The target is a DUF2513 domain-containing protein from an unclassified Exiguobacterium.

Target sequence: MRLNHDCVRDALLTLEEINTPFAPTRNFEIQEAPRMTPYSEEEILYTIQTLNSANFIDAKVLRFSGSGYDLIIDSITWDGHQFLDTIRDESVWSETKKRTSRFTSVGLQLISQVASGILVELIKGKI

Starting nanobody, numbered sequentially rather than by an antibody scheme: QVQLVESGGGLVQAGGSLRLSCAASGFTVEWSVMAWYRQAPGKEREWVAAISSVDGGTKYADSVKGRFTISRDNAKNTVYLQMNSLKPEDTAVYYCYVSLEREYWGQGTQVTVSA

Modelled complex:
């Protein structure tokens, strides 16, 4: 399954809005959030697993007998916050997608590097 | 300034059609995930359809699949919802939506489907 970069950004924005230090975020909370409604359950799960693998969030998948599962999302990590802050701005995100859309697939590290460069240019008034 | 301005709502008989428009400003529709939601009186707002950024892939709620079509015109920075085979249960205020650094909603347009 390919990573949906819009789902990545919307997942992080959702977690920033709903996750607290007092209790983990559960699967139903992220699946039912308004930002996440356009994405399938499978896309959201894959996105969470990928963000966790990249150390942008701290999460676990709980597997039950049969095909049942849940998510325990404890936090956005320091690296996850830095990534989100880089891609948060609409102008940065739109330009990042514009510059990277000609390629069939780009990783989150390249997305971050492109977005960081664009953010710096916008702050300096170059674009 | 992000703005979403819906139009095209109205009164229509069951089985009829309407096309809703959402004119966007302050951001580029092509690079954004756009959606339509609706809210019937006394009910929670529910998702209807979405169109992905870039490739324009579409997704629909089960209740509208095969009857509604979301589309966009990137040159006009506008998103559409073509609503066919309308039913009285489609009666609601329809909202255009975009997820940017925060969530943005239009003012809504009323659709009323008479039996």
């Amino acid at each position: 399954m390919r990573l949906n970069h819009d789902c990545v950004r919307d997942a992080l924005l959702t977690l920033e809005e709903i996750n607290t230090p007092f209790a983990p975020t559960r699967n139903f909370e992220i699946q039912e959030a308004p930002r996440m409604t356009p994405y399938s359950e499978e896309e959201i799960l894959y996105t969470i697993q990928t963000l966790n693998s990249a150390n942008f969030i701290d999460a676990k998948v709980l597997r039950f007998s049969g095909s049942g599962y849940d998510l325990i999302i404890d936090s956005i990590t320091w690296d996850g916050h830095q990534f989100l802050d880089t891609i948060r701005d609409e102008s940065v995100w739109s330009e990042t997608k514009k510059r990277t859309s000609r390629f069939t697939s780009v990783g989150l590290q390249l997305i971050s590097q492109v977005a960081s460069g664009i953010l710096v240019e916008l702050i300096k008034g170059k674009i | 300034q992000v703005q979403l301005v819906e139009s095209g709502g109205g009164l229509v008989q069951a089985g009829g059609s309407l096309r809703l428009s959402c004119a966007a400003s302050g951001f580029t529709v092509e690079w954004s995930v756009m959606a339509w939601y609706r809210q019937a009186p006394g009910k929670e707002r529910e998702w209807v359809a979405a169109i992905s950024s870039v490739d324009g892939g579409t997704k629909y709620a089960d209740s509208v699949k095969g009857r509604f079509t979301i589309s966009r015109d990137n040159a006009k920075n506008t998103v559409y919802l073509q609503m066919n085979s309308l039913k009285p249960e489609d009666t609601a205020v329809y909202y255009c939506y975009v997820s940017l650094e925060r969530e943005y909603w239009g003012q809504g347009t009323q659709v009323t489907v008479s039996a």

All structures and effects described here are computed, and none has been measured in an experiment.

## Candidate 1

Q: The template, meaning the best design so far, is the starting nanobody. Its CDR3 residue Tyr97 grazes the target's Pro34 and Arg35. What does substituting Tyr97 to Arg do?

A: The substitution is predicted to be severely damaging. Arg only brushes target Pro34, Arg35 and Pro38, and probably suffers from bringing a positive charge near Arg35.

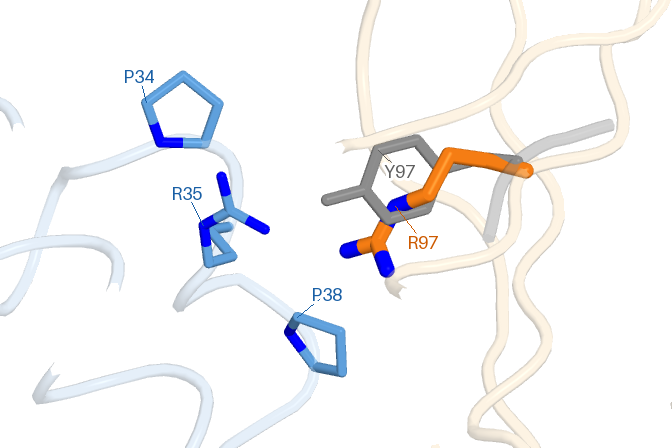
Tyr97 to Arg beside target Pro34, Arg35 and Pro38, with the old side chain gray, the new one orange and target residues blue. Only one of the repeated predictions is pictured each time, with dashes for its possible hydrogen bonds; the text counts only contacts that most of the models share.

## Candidate 2

Q: Binder Ser53, in CDR2, hydrogen-bonds to the target's Asp6 and Lys97. How does Ser53 to Trp fare?

A: Trp is predicted to be highly damaging, and no reliable binding pose emerges. Its bulky ring probably cannot reproduce the close polar contacts of a small hydroxyl.

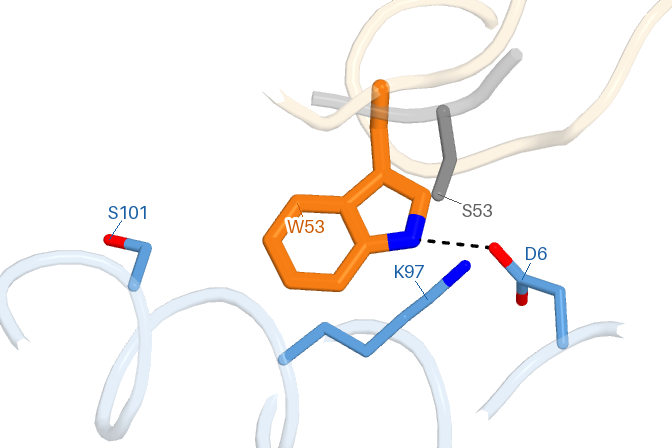
Ser53 to Trp, with target Asp6, Lys97 and Ser101.

## Candidate 3

Q: What about Ser53 to Ala, at the same binder position bonded to target Asp6 and Lys97?

A: This too is predicted to be severely damaging, leaving the complex uncertain. Ala is essentially Ser without its hydroxyl, which suggests that the hydrogen bonding matters and small size is not enough.

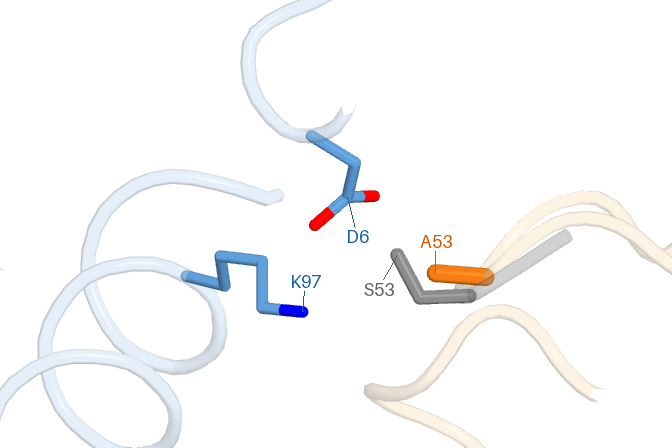
Ser53 to Ala, with target Asp6 and Lys97.

## Candidate 4

Q: Binder Val33, in CDR1, rests against target Asp6 and Pro38, while Arg102, in CDR3, skims target Arg35. What follows from Val33 to Ala together with Arg102 to Gly?

A: The pair is predicted to be very damaging. Ala33 only grazes target Tyr39 and Gly102 stays marginal, although binder Tyr37 gains packing and a hydrogen bond with target Thr37. Lost Val packing or a floppier CDR3 could be responsible, and this candidate cannot separate them.

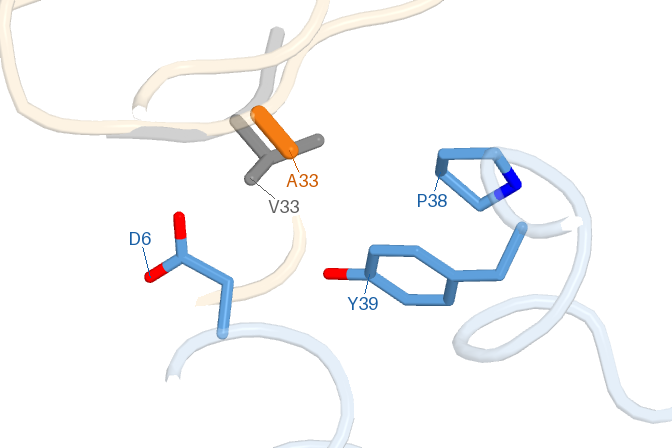
Val33 to Ala, with target Asp6, Pro38 and Tyr39.

## Candidate 5

Q: Glu101, in the binder's CDR3, lies loosely among target Arg9, Leu13, Arg35, Arg88 and Glu90. What is the effect of Glu101 to Ala?

A: Ala is predicted to be clearly advantageous and joins the template. Its backbone hydrogen-bonds to target Arg35 and Glu90. Despite the surrounding arginines, Glu forms no salt bridge, and removing its bulk and charge may let the loop settle near Glu90.

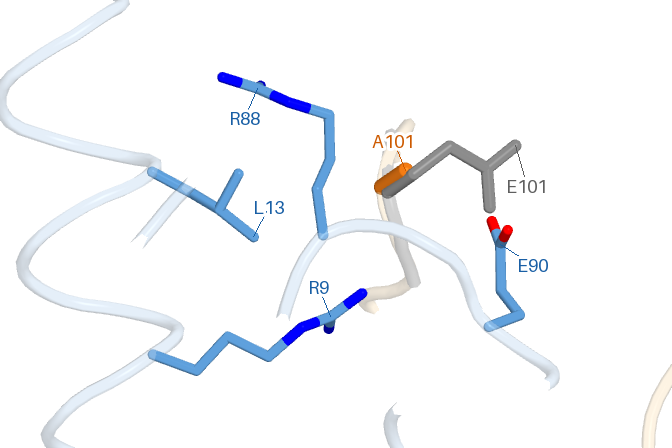
Glu101 to Ala, with target Arg9, Leu13, Arg88 and Glu90.

## Candidate 6

Q: In the Ala101 template, binder Tyr97 still touches target Pro34 and Arg35 lightly. How does Tyr97 to Thr compare?

A: The substitution is predicted to be severely damaging, with no dependable pose. Thr is probably too short to stand in for the ring, which may matter more than its light contacts suggest.

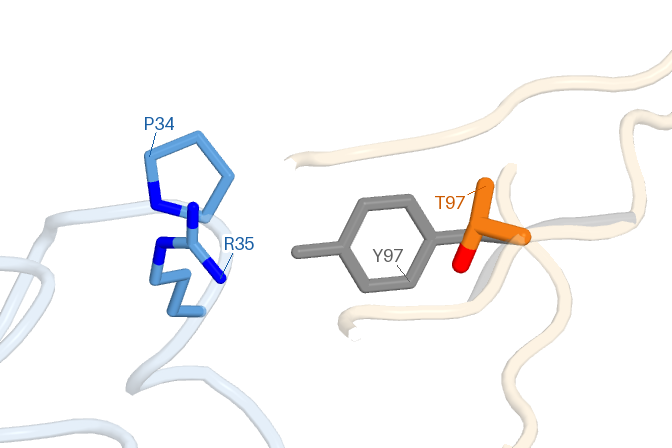
Tyr97 to Thr overlaid on the template's pose, with target Pro34 and Arg35.

## Candidate 7

Q: Binder Ser32, in CDR1, makes glancing contact with the target's Lys97. What happens with Ser32 to Ala?

A: It is predicted to be tolerated, making little difference, so the template keeps Ser. Ala grazes the same lysine, and binder Val54 now leans on it. This hydroxyl appears to contribute little.

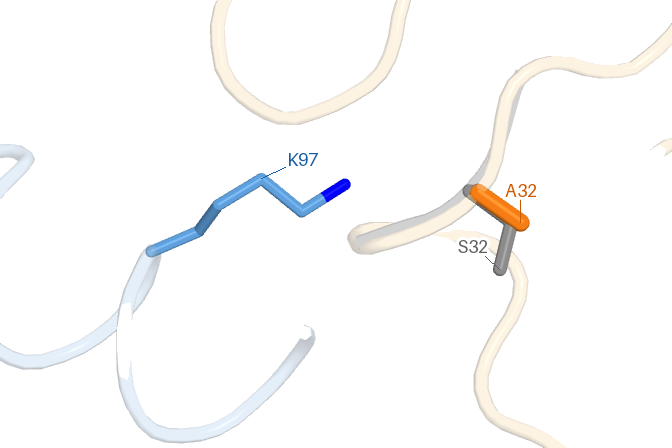
Ser32 to Ala, with target Lys97.

## Candidate 8

Q: Binder Ser32 skims target Lys97, while Glu103, in CDR3, lies against target Arg35 and near the like-charged Glu17. What do Ser32 to Trp and Glu103 to Gln do together?

A: The combination is predicted to be clearly advantageous, and both enter the template. Trp32 packs against target Arg9, Glu90 and Trp93. Gln103 stays on Arg35 and hydrogen-bonds to Glu17. Elsewhere, binder Ser99 gains packing on Arg35, and Ser53 loses its bond to target Lys97. Added buried surface and relief of charge repulsion could both help, but their shares are unknown.

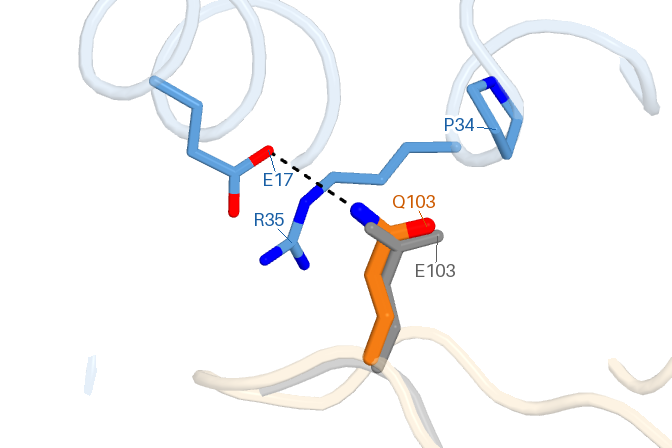
Glu103 to Gln, with target Glu17, Pro34 and Arg35.

## Candidate 9

Q: Binder Trp31, in CDR1, covers target Ser94, Lys97 and Lys98, with a backbone hydrogen bond to Lys97. Gln103 contacts target Glu17 and Arg35. How do Trp31 to Glu and Gln103 to Tyr fare together?

A: They are predicted to be highly damaging, and the binder cannot be placed reliably. Glu might complement the lysines but gives up a broad ring, while Tyr may fit poorly beside Glu17. Either could explain the result.

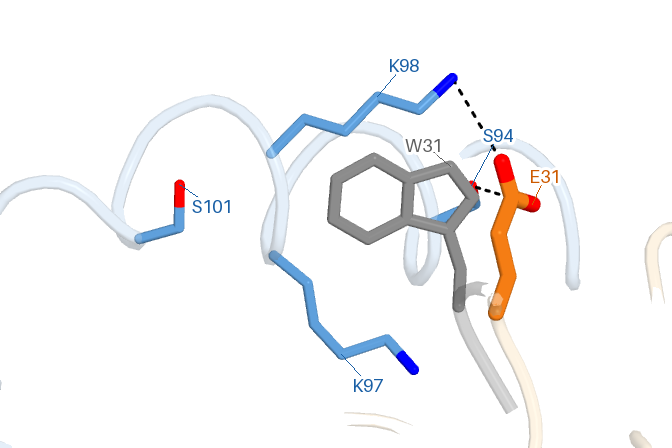
Trp31 to Glu, with target Ser94, Lys97, Lys98 and Ser101.

## Candidate 10

Q: In the current template, binder Tyr97 sits against target Pro34 and hydrogen-bonds to the backbone of Arg35. What comes of Tyr97 to Phe?

A: The substitution is predicted to be plainly advantageous and is carried forward. Phe gives up the hydrogen bond but packs against both Pro34 and Arg35. A nonpolar ring probably suits the proline and the arginine's hydrocarbon stem, without the cost of stripping water from a hydroxyl.

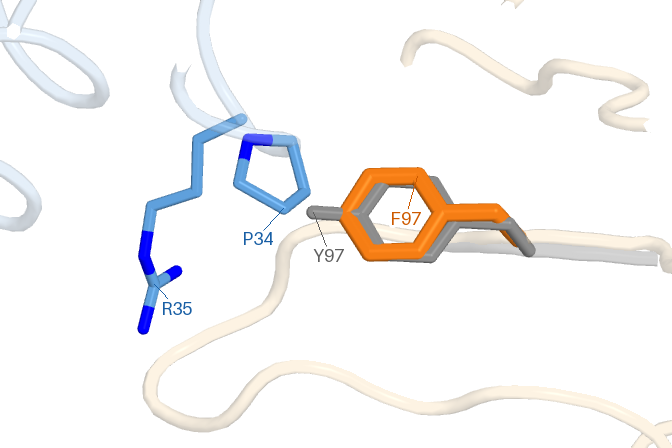
Tyr97 to Phe, with target Pro34 and Arg35.

## Candidate 11

Q: With binder Phe97 now resting on target Pro34 and Arg35, what does Phe97 to His do?

A: His is predicted to be severely damaging. It makes only faint contact with either residue. Aromatic character alone seems insufficient, since this ring is smaller and more polar.

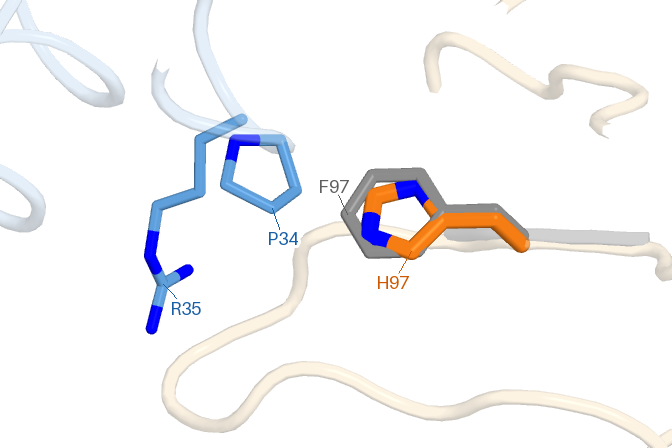
Phe97 to His, with target Pro34 and Arg35.

## Candidate 12

Q: Binder Ser99, in CDR3, hydrogen-bonds to target Asp10 and Arg35 and also packs against the latter. How does Ser99 to Arg turn out?

A: It is predicted to be very damaging, and the pose becomes unreliable. Arg could in principle pair with Asp10, but it is probably too long for this spot and may repel Arg35.

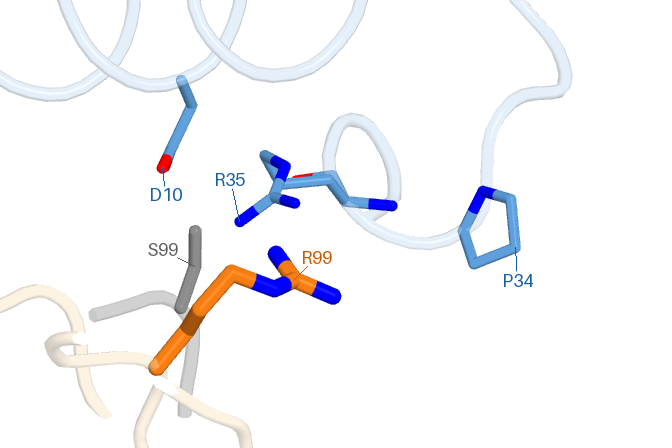
Ser99 to Arg, with target Asp10, Pro34 and Arg35.

## Candidate 13

Q: Binder Ser53 now hydrogen-bonds only to target Asp6. What is the effect of Ser53 to Gln?

A: Gln is predicted to be severely damaging. It merely brushes target Asp6 and Lys97, and the hydrogen bond disappears. The site seems to need a donor at serine's short reach.

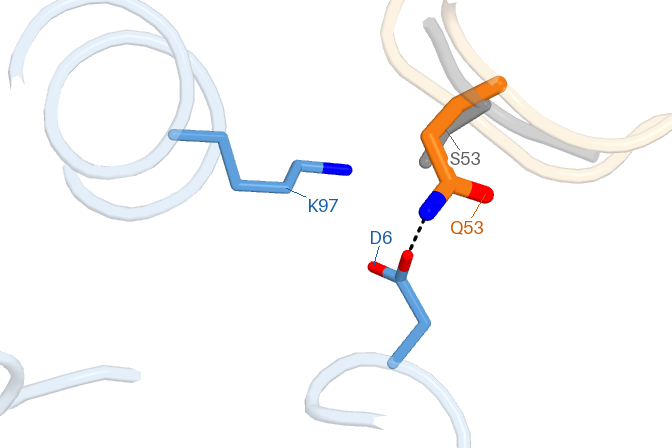
Ser53 to Gln, with target Asp6 and Lys97.

## Candidate 14

Q: Binder Val33 now nestles against target Asp6 and Tyr39. What happens with Val33 to Lys?

A: The substitution is predicted to be damaging, by a clear but not large margin. Lys packs against target Pro38 and Tyr39, and binder Lys59 gains a hydrogen bond to the Pro38 backbone. No salt bridge forms with Asp6 and the packing there is lost, so compact Val probably fits better.

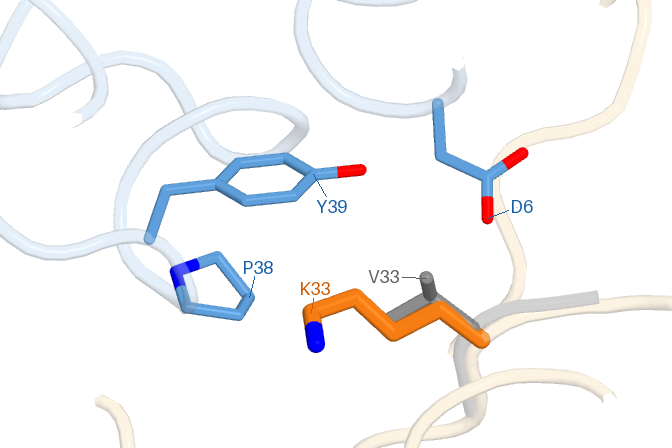
Val33 to Lys, with target Asp6, Pro38 and Tyr39.

## Candidate 15

Q: The backbone of binder Ala101 hydrogen-bonds to target Arg35 and Glu90. In this template, what does the reversal Ala101 to Glu do?

A: Restoring Glu is predicted to be plainly damaging. The bond to Arg35 survives, but the one to Glu90 is lost. Binder Leu100 gains a backbone bond to target Arg9 and Gln103 gains packing on target Pro34, evidently without compensating. As in candidate 5, an acidic side chain seems ill suited near Glu90.

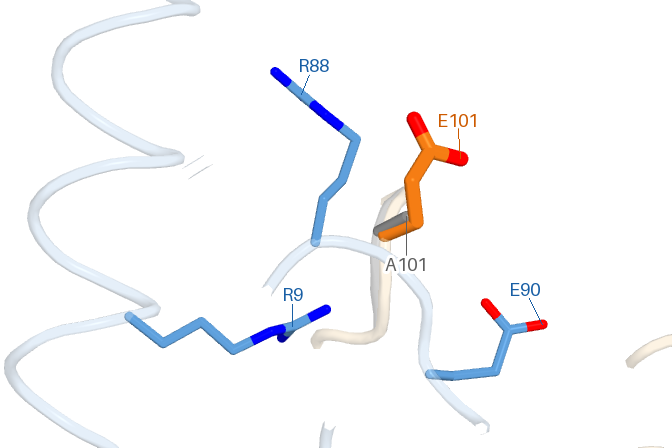
Ala101 to Glu, with target Arg9, Arg88 and Glu90.

## Candidate 16

Q: Binder Trp32 spreads across target Arg9, Glu90, Trp93 and Ser94. How does Trp32 to Asn compare?

A: Asn is predicted to be clearly damaging. It only grazes target Ser94 and Lys97, although binder Ala101 picks up packing on target Arg88. Because Gln103 is unchanged, this suggests that the large ring contributes in its own right.

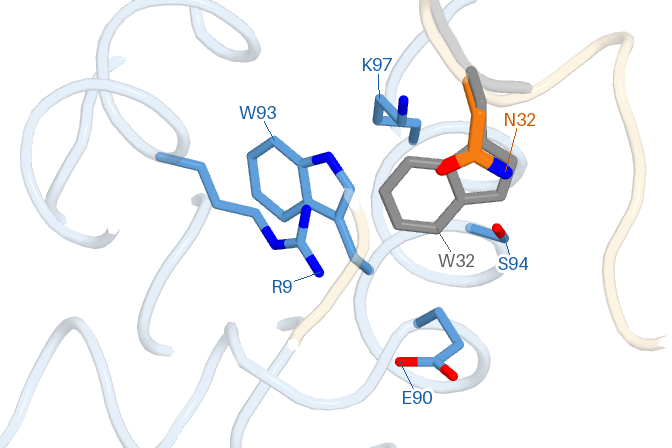
Trp32 to Asn, with target Arg9, Glu90, Trp93, Ser94 and Lys97.

## Candidate 17

Q: Binder Ser99 links target Asp10 and Arg35 through hydrogen bonds. What follows from Ser99 to Asn?

A: The substitution is predicted to be highly damaging, with no trustworthy pose. Asn is neutral and can hydrogen-bond, so this result and the one for Arg together point to tight limits on size and geometry.

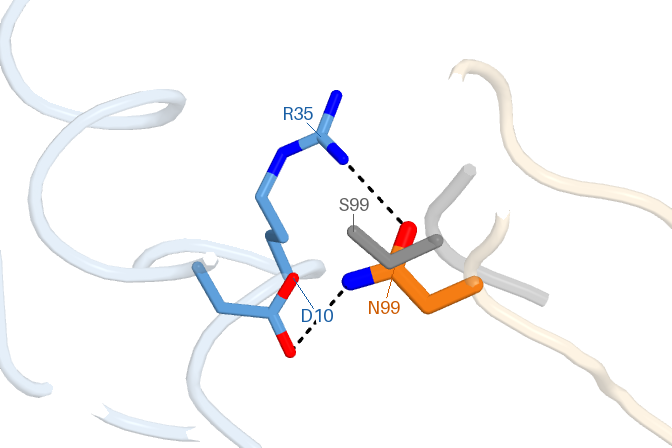
Ser99 to Asn, with target Asp10 and Arg35.

## Candidate 18

Q: Binder Ser53 bonds to target Asp6, while Gln103 bonds to target Glu17 and lies against Arg35. What do Ser53 to Val and Gln103 to Lys do together?

A: The pair is predicted to be severely damaging, and the binding geometry is left unresolved. Losing the Ser53 hydroxyl could suffice, given the other substitutions there. Lys103 might attract Glu17 or repel Arg35, but its own effect is unknown.

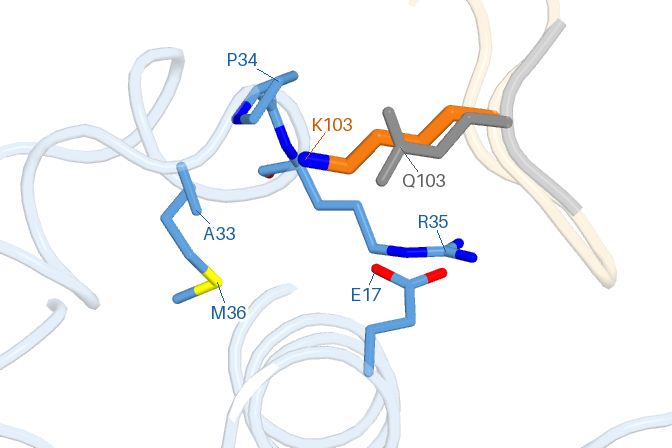
Gln103 to Lys overlaid on the template's pose, with target Glu17, Ala33, Pro34, Arg35 and Met36.

## The resulting design

The best design overall is candidate 10, which carries Ser32 to Trp, Tyr97 to Phe, Glu101 to Ala and Glu103 to Gln. It is predicted to be far better than the starting nanobody, and its interface is modelled with confidence.

Final sequence: QVQLVESGGGLVQAGGSLRLSCAASGFTVEWWVMAWYRQAPGKEREWVAAISSVDGGTKYADSVKGRFTISRDNAKNTVYLQMNSLKPEDTAVYYCFVSLARQYWGQGTQVTVSA

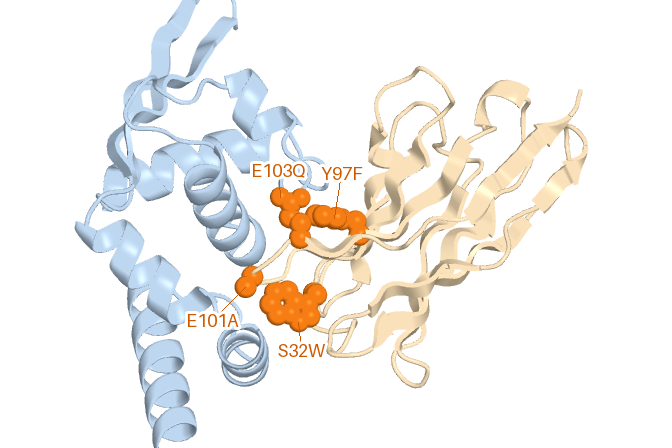
The whole final complex, with the target pale blue, the binder pale orange and the side chains that differ from the start as orange spheres.

## What this target wants

Around the target's Pro34 and Arg35, the predictions favor a nonpolar aromatic ring at binder position 97, with Phe ahead of Tyr and Arg, Thr and His faring badly. They favor Ala over Glu at binder position 101, where the backbone bonds to target Arg35 and Glu90. Neutral Gln103 suits the space beside target Glu17, though it is never tested alone.

On the target's helices, the predictions favor broad rings: binder Trp32 against Arg9, Glu90, Trp93 and Ser94, and probably Trp31 against Ser94, Lys97 and Lys98, although Trp31 is only replaced as part of a pair. Compact Val33 is preferred against target Asp6 and Tyr39. Binder Tyr37, Trp47, Ala50 and Trp105 also contact the target loop spanning Pro34 to Pro38, Leu100 meets target Arg35 and Glu90, and Lys59 forms a salt bridge with target Glu43, but none of these is varied.

Finally, the predictions favor keeping two small hydroxyls, binder Ser53 at target Asp6 and Ser99 between target Asp10 and Arg35. They argue against enlarging either serine, removing the Ser53 hydroxyl, or adding a charged side chain merely because an opposite charge lies nearby.